Interviewer: The target is the DUF4279 domain-containing protein from Chitinophaga caseinilytica.

Target sequence: MDKVSIALKYSKFSDSIEDISNELVLVPTDSNVKGERYSLKSHDGRIEKQYQYNYWEYRFVIETDVWIQTIANSFVDEVVEPRKEQLKRIASNGQLEFFISAELYGMANPGFHFEKETIALLAYIGAEIDIDLYNFTAKG

Starting minibinder: MTEEEGLQPASIAQIRELEALVPQVADPRLRARLQRKHLLGEFFKTMSIAQYAIDAIRREIAASR

Co-folded model of the target and the binder:
């Protein structure tokens, strides 16, 4: 099965995390407060760092054999479209991304497809699209 | 790297390698995108992801020379 993440990622804003969450009526799955120190856990130790900007995300993660397009379309229909006016408002004050990450272990090249309506919605909101693709299907 | 090892968070060496590589990307739009991913920890989720990103960025730098 492949591992797929779909997310809204919002960064470089000056409002509080709470204000963003209340505006969108979403509990963020992760958030960073600019200037806070944190300890980044690595495989072999820890690195002390400081968040460089405010960050807010709402991320859905699934291990699946379902086409990425199906999962992304559901996220658009259920999360993005209902909040388009709220997202448009916050996008003017920071950097907003519609994010897809795919770690491919099983499915051979599922592709990515965006309907005209999805493209128009994201453009209206002022969101960028970001896609990470990790092809781990190679057999050594 | 074993499959189990590859699922561990990125190593310190991998994190520092990415930190050194991203500024060397010539295309300013791509560089900004990669820097954002680095600052947000997207490349550090696992050792496999980090190594994949390192290899891809190295190829990009080499191709643009």
């Amino acid at each position: 099965m492949d591992k797929v993440s779909i997310a809204l990622k919002y960064s470089k804003f000056s409002d509080s995390i709470e204000d963003i969450s209340n505006e969108l009526v979403l509990v963020p799955t992760d958030s960073n407060v600019k200037g806070e120190r944190y300890s980044l856990k690595s495989h072999d130790g820890r690195i002390e760092k400081q968040y460089q900007y405010n960050y807010w995300e709402y991320r859905f993660v699934i291990e699946t054999d379902v086409w990425i397009q199906t999962i992304a379309n559901s996220f658009v229909d259920e999360v993005v479209e209902p909040r388009k006016e709220q997202l448009k408002r916050i996008a003017s004050n920071g950097q907003l991304e519609f994010f897809i990450s795919a770690e491919l272990y099983g499915m051979a090249n599922p592709g990515f497809h965006f309907e005209k309506e999805t493209i128009a919605l994201l453009a209206y909101i002022g969101a960028e699209i970001d896609i990470d693709l990790y092809n781990f299907t190679a057999k050594g | 790297m074993t499959e189990e090892e590859g699922l561990q968070p990125a190593s310190i060496a991998q994190i520092r390698e990415l930190e050194a590589l991203v500024p060397q990307v010539a295309d300013p739009r791509l560089r900004a995108r990669l820097q954002r991913k680095h600052l947000l920890g997207e490349f550090f989720k696992t050792m496999s992801i980090a190594q994949y990103a390192i290899d891809a960025i190295r190829r990009e730098i080499a191709a643009s020379r």

Every structure and outcome here is computed, and none is measured in an assay.

How would binding shift if the binder took on R36→Y, L39→T and E42→W?

Designer: It would likely weaken. E42 forms salt bridges with target K9 and R59, whereas tryptophan only rests against K9. Y36 trades a salt bridge with target E97 for a hydrogen bond to target S11, and T39 keeps the leucine's contacts. Lost charge pairing may be the cost. The starting design remains the parent.

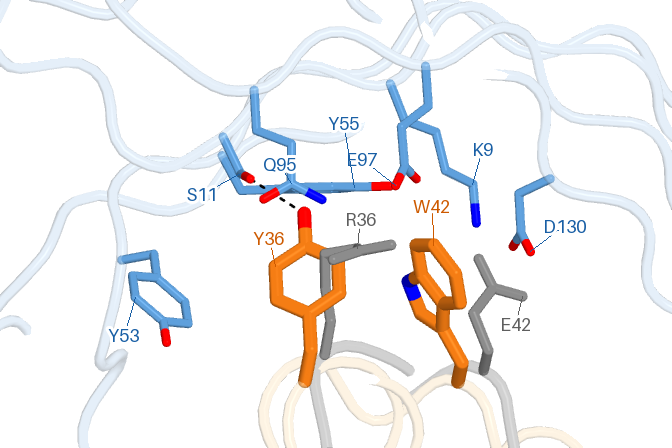
E42→W and R36→Y near target K9, S11 and E97, with old side chains gray, new ones orange and target residues blue. In every panel, a dashed line is a polar contact in that particular model; only those that persist from model to model count as bonds in the text.

Interviewer: How do R33→Q and K37→I affect recognition of the target?

Designer: Predicted recognition suffers badly. Both original residues, on the third helix, pair with target D130 and D132, and R33 also hydrogen-bonds to the target's I131 backbone. Their neutral replacements hardly reach this acidic patch, which seems to need long, positive side chains.

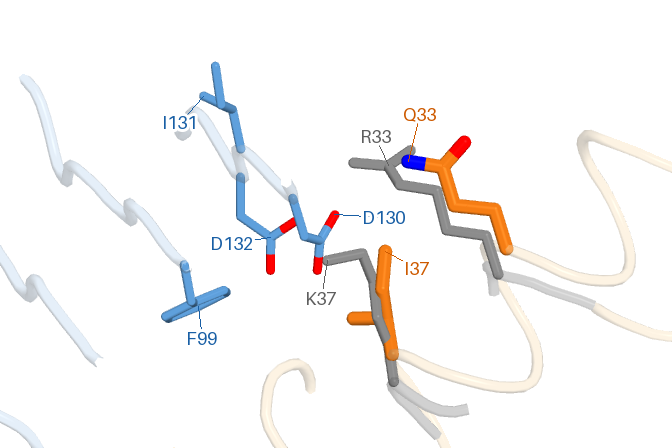
K37→I and R33→Q beside target D130, I131 and D132.

Interviewer: Would you expect P9→T, S11→H and R36→Q to loosen the binder's hold?

Designer: Yes, it loosens in the model. The binder shifts, and its opening loop loses backbone hydrogen bonds to target H43 and D44. Proline's rigidity may have helped shape that loop. Q36 also gives up the bridge to target E97, hydrogen-bonding to target Q95 instead.

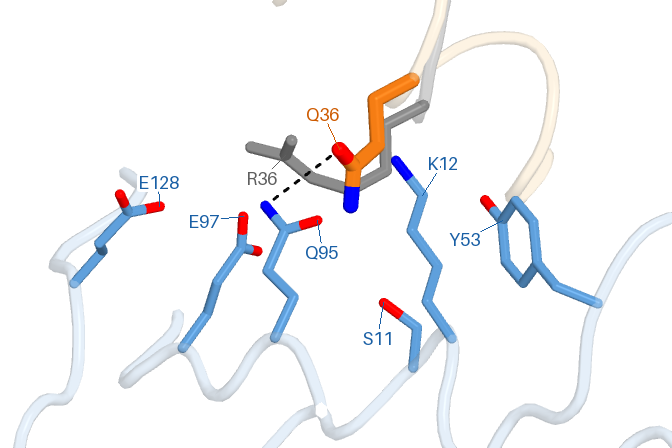
R36→Q near target Q95 and E97.

Interviewer: What would R36→Y with F43→Y do to binding?

Designer: It would probably not shift. Y36 lies against target K12, Y53 and Q95, while binder R33 takes over the bridge to target E97. Either ring at 43 only grazes target Y134. The parent stays, but this suggests the first variant suffered from its mutations at 39 or 42.

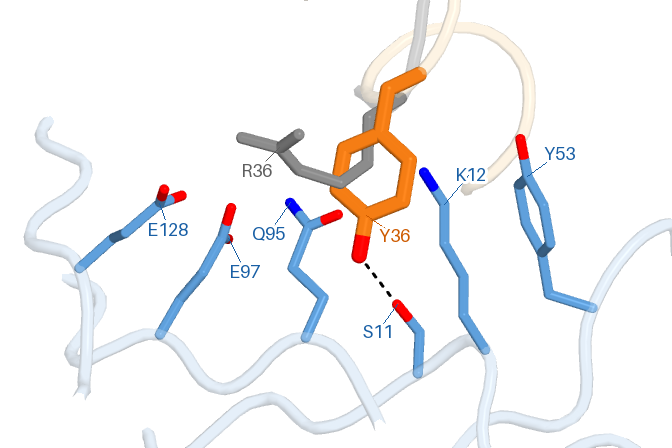
R36→Y among target S11, K12, Y53 and Q95.

Interviewer: What happens to recognition with Q8→Y and S11→H?

Designer: It is predicted to suffer. Q8 rests on target H43, but neither new ring finds a lasting partner. Binder A10 and I12 lose their backbone hydrogen bonds to target H43 and D44, so the bulkier residues may unseat this loop.

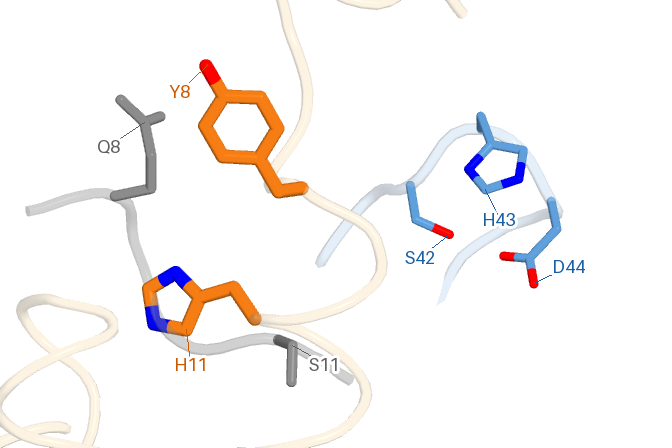
S11→H and Q8→Y beside target S42, H43 and D44.

Interviewer: Would S11→T, P23→A and S48→D loosen the hold?

Designer: No, the computed hold is unchanged. Threonine makes closer contact with target H43 than serine, and position 23 stays off the interface. D48, on the fourth helix, adds a salt bridge to target K139. The additions bring no clear gain, so none is kept.

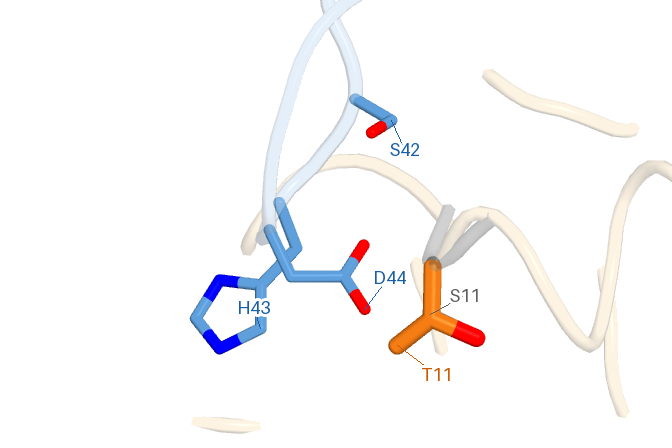
S11→T beside target S42, H43 and D44.

Interviewer: How would binding respond to R33→Y and R36→E?

Designer: It would likely weaken. Y33 hydrogen-bonds to target D130 but cannot replace arginine's two salt bridges. E36 switches from target E97 to target K12 and Y53. Since 36 finds new partners, I suspect the missing charge at 33.

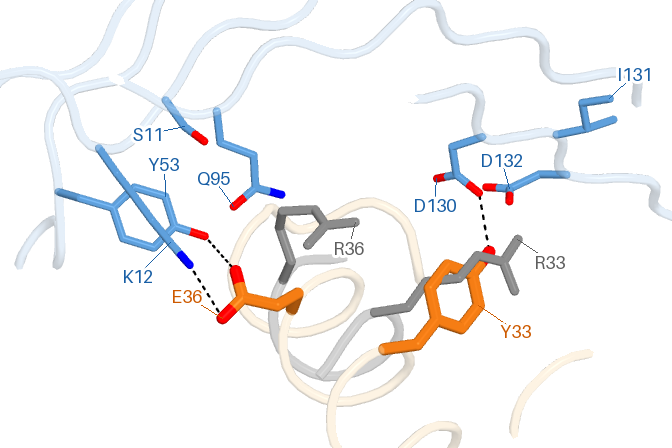
R36→E and R33→Y near target K12, Y53, D130 and D132.

Interviewer: Can you help me understand the effect of L39→D, G41→N and S48→D on recognition?

Designer: Predicted recognition improves, and this becomes the parent. In the loop after the third helix, glycine offered no steady contact, whereas N41 hydrogen-bonds to target Y38 and K49 and leans on target L40. D39 touches target Q52 and Y53 as leucine did, and D48 again pairs with target K139. N41 is a plausible source of the gain, though it isn't tested alone.

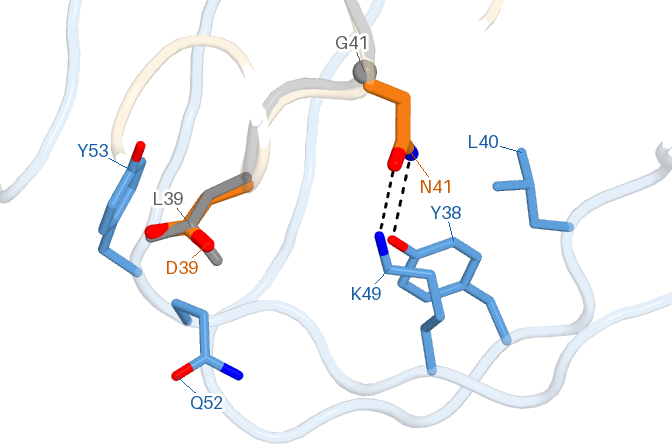
L39→D and G41→N near target Y38, L40, K49, Q52 and Y53.

Interviewer: Would you expect Q8→E, R16→F and L40→E to loosen the hold?

Designer: No, they tighten it in the model, and all three carry forward. E40 preserves leucine's contact with target Y53 and Y55, adding a hydrogen bond to Y53 and a salt bridge to target K9. That may outweigh sitting near the target's acidic E97. E8 and F16 keep their predecessors' contacts with target H43 and I47, respectively.

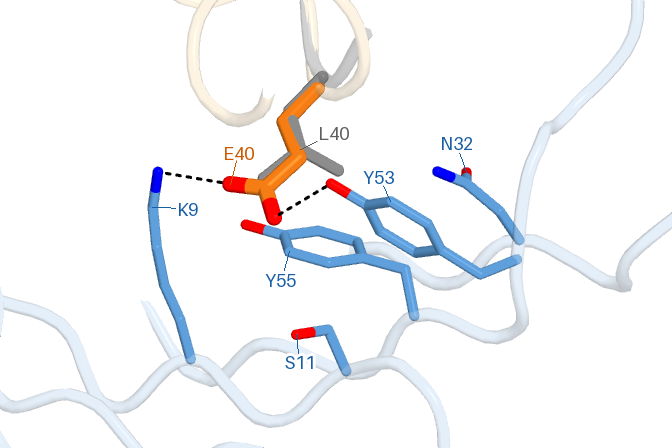
L40→E beside target K9, Y53 and Y55.

Interviewer: How would binding shift with F16→L, K37→A and E40→N?

Designer: It would likely weaken. A37 loses both bridges to target D130 and D132, N40 loses the one to target K9, and L16 no longer holds against target I47. Each replacement is shorter and gives something up, so I can't single one out.

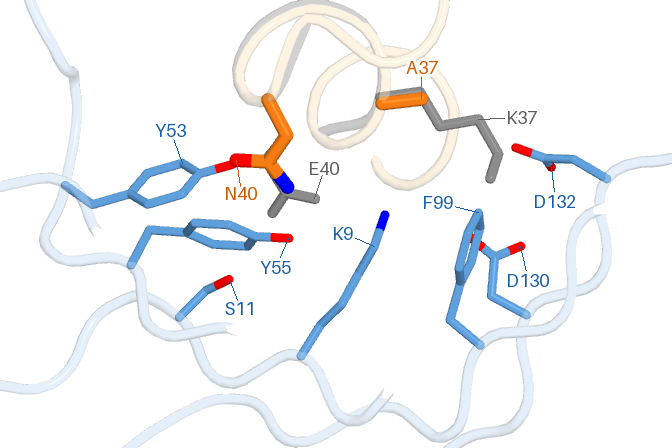
E40→N and K37→A near target K9, Y53, D130 and D132.

Interviewer: How well is the target recognised after F16→R, D48→N and R59→A?

Designer: Essentially as well as before, by prediction, so the parent stays. R16 lets go of target I47, and N48 keeps touching target F136 but loses the bridge to target K139. Binder position 59 has no steady contact either way. The lost interactions look dispensable.

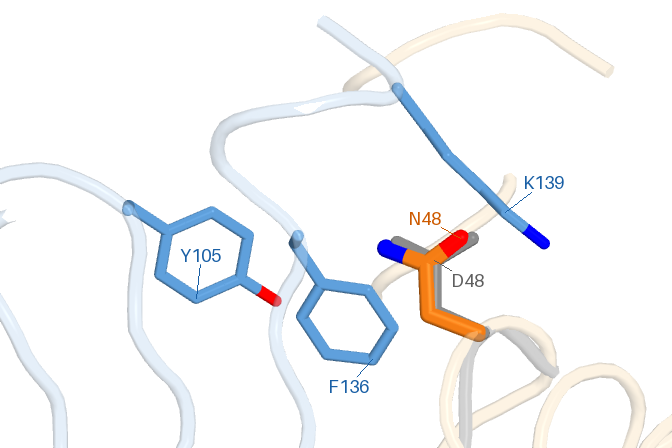
D48→N beside target F136 and K139.

Interviewer: Would M1→W and H38→V loosen the hold?

Designer: No, the predicted hold tightens, making this the parent. H38 only brushed target K49, neither new residue has a steady partner, and binder E5 and E8 lose contacts with target H43. The contacts don't explain the gain.

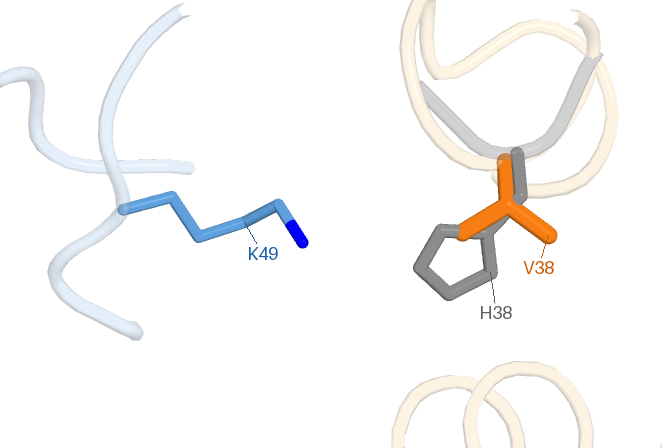
H38→V near target K49.

Interviewer: What would D39→E, E40→P and F44→L do to binding?

Designer: They would probably weaken it. P40 still touches target Y55 but loses the links to target K9 and Y53, and neighbouring binder N41 releases target Y38 and L40. Lacking a backbone NH, proline may distort the end of this helix. Contacts at 39 and 44 look much as before.

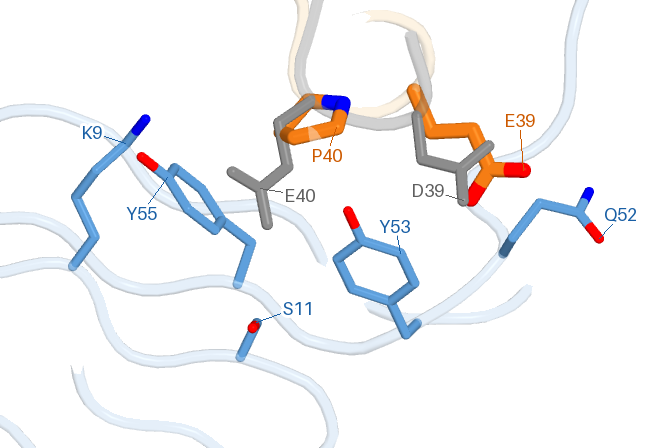
E40→P and D39→E near target K9, Q52, Y53 and Y55.

Interviewer: How do S11→T and N41→Q affect recognition?

Designer: It looks essentially the same in the model, and neither is kept. Q41 leaves target L40 but preserves the hydrogen bond to target Y38, so either amide seems to serve. T11 again settles against target H43.

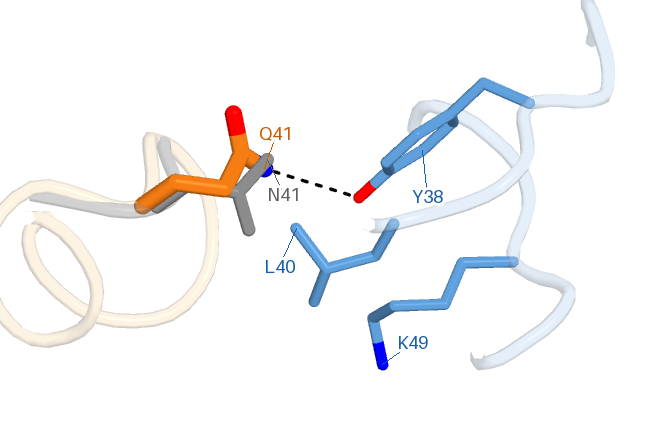
N41→Q near target Y38, L40 and K49.

Interviewer: Would you expect R33→P, D39→N and E42→K to loosen the hold?

Designer: Yes, it is predicted to loosen. P33 forfeits the bridges to target D130 and D132. K42 finds target E57 and Y55, but abandons target K9 and puts a positive charge near target R59. N39 keeps the same contacts, so the other two are likelier causes.

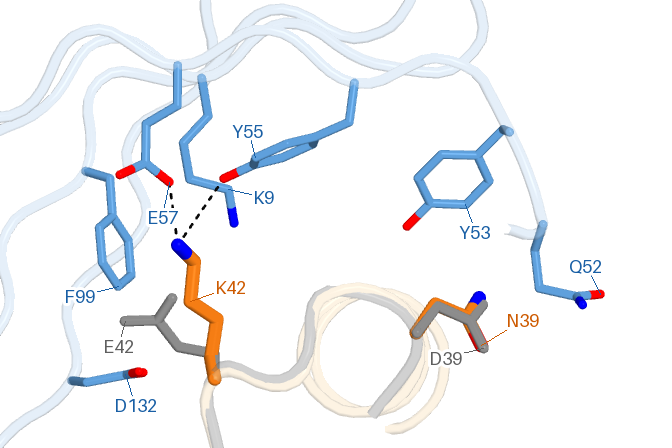
E42→K and D39→N near target K9, Q52, Y53, Y55 and E57.

Interviewer: How would binding shift with F16→W, R36→L and E42→T?

Designer: It would likely weaken. T42 loses the bridges to target K9 and R59, and W16 only skims target I47. L36 leaves target Q95 and E97 for target Y53. As other variants tolerate changes at 16 and 36, I suspect 42 most.

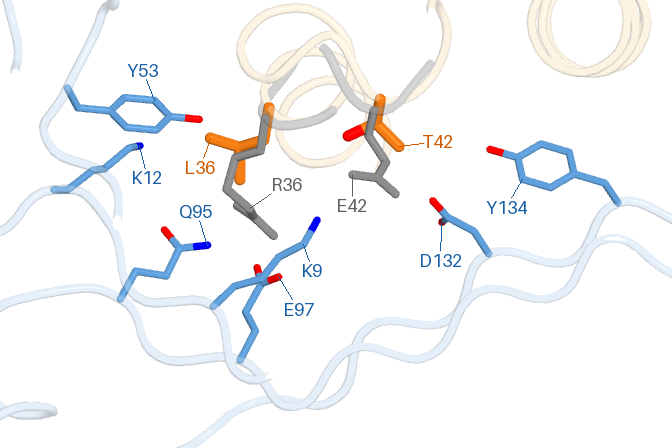
E42→T and R36→L near target K9, Y53, Q95 and E97.

Interviewer: What do A10→E and E40→Q do to recognition?

Designer: Predicted recognition suffers. Q40 keeps its contacts with the target's tyrosines, but its salt bridge to target K9 becomes a neutral hydrogen bond. With E10, binder positions 9 and 10 both lose their backbone bonds to target H43. Either loss could be responsible.

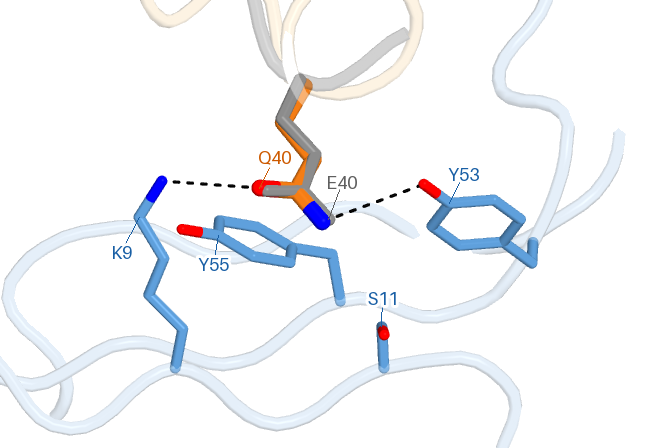
E40→Q beside target K9, Y53 and Y55.

Interviewer: Which design is best overall?

Designer: The parent carrying M1→W, Q8→E, R16→F, H38→V, L39→D, L40→E, G41→N and S48→D. It is predicted to bind far better than the start, with a confidently modelled interface.

Its sequence: WTEEEGLEPASIAQIFELEALVPQVADPRLRARLQRKVDENEFFKTMDIAQYAIDAIRREIAASR

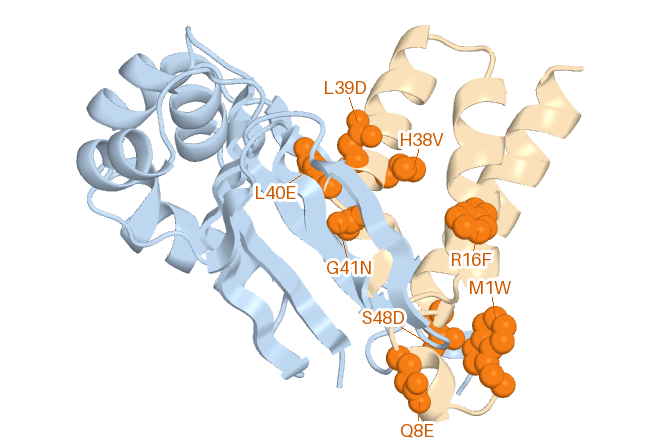
The final complex, with the target pale blue, the binder pale orange and side chains that differ from the start as orange spheres.

Interviewer: What does this target want from a binder?

Designer: The predictions favor long, positive side chains at binder 33 and 37, facing target D130 and D132, and glutamates at 40 and 42, facing target K9 and, for 42, target R59. They also favor an amide at 41 for target Y38, and a loop retaining P9 and A10, whose backbone pairs with target H43. Binder I12 and I15 cover target I47, while I49 and Y52 lie on target Y134 and F136, though no variant tests those four. Positions 16, 36 and 48 appear more forgiving.

Since mutations come in groups, individual blame is inferred. Still, the predictions argue against removing or reversing those key charges, putting proline at 33 or 40, and crowding the opening loop with bulky rings.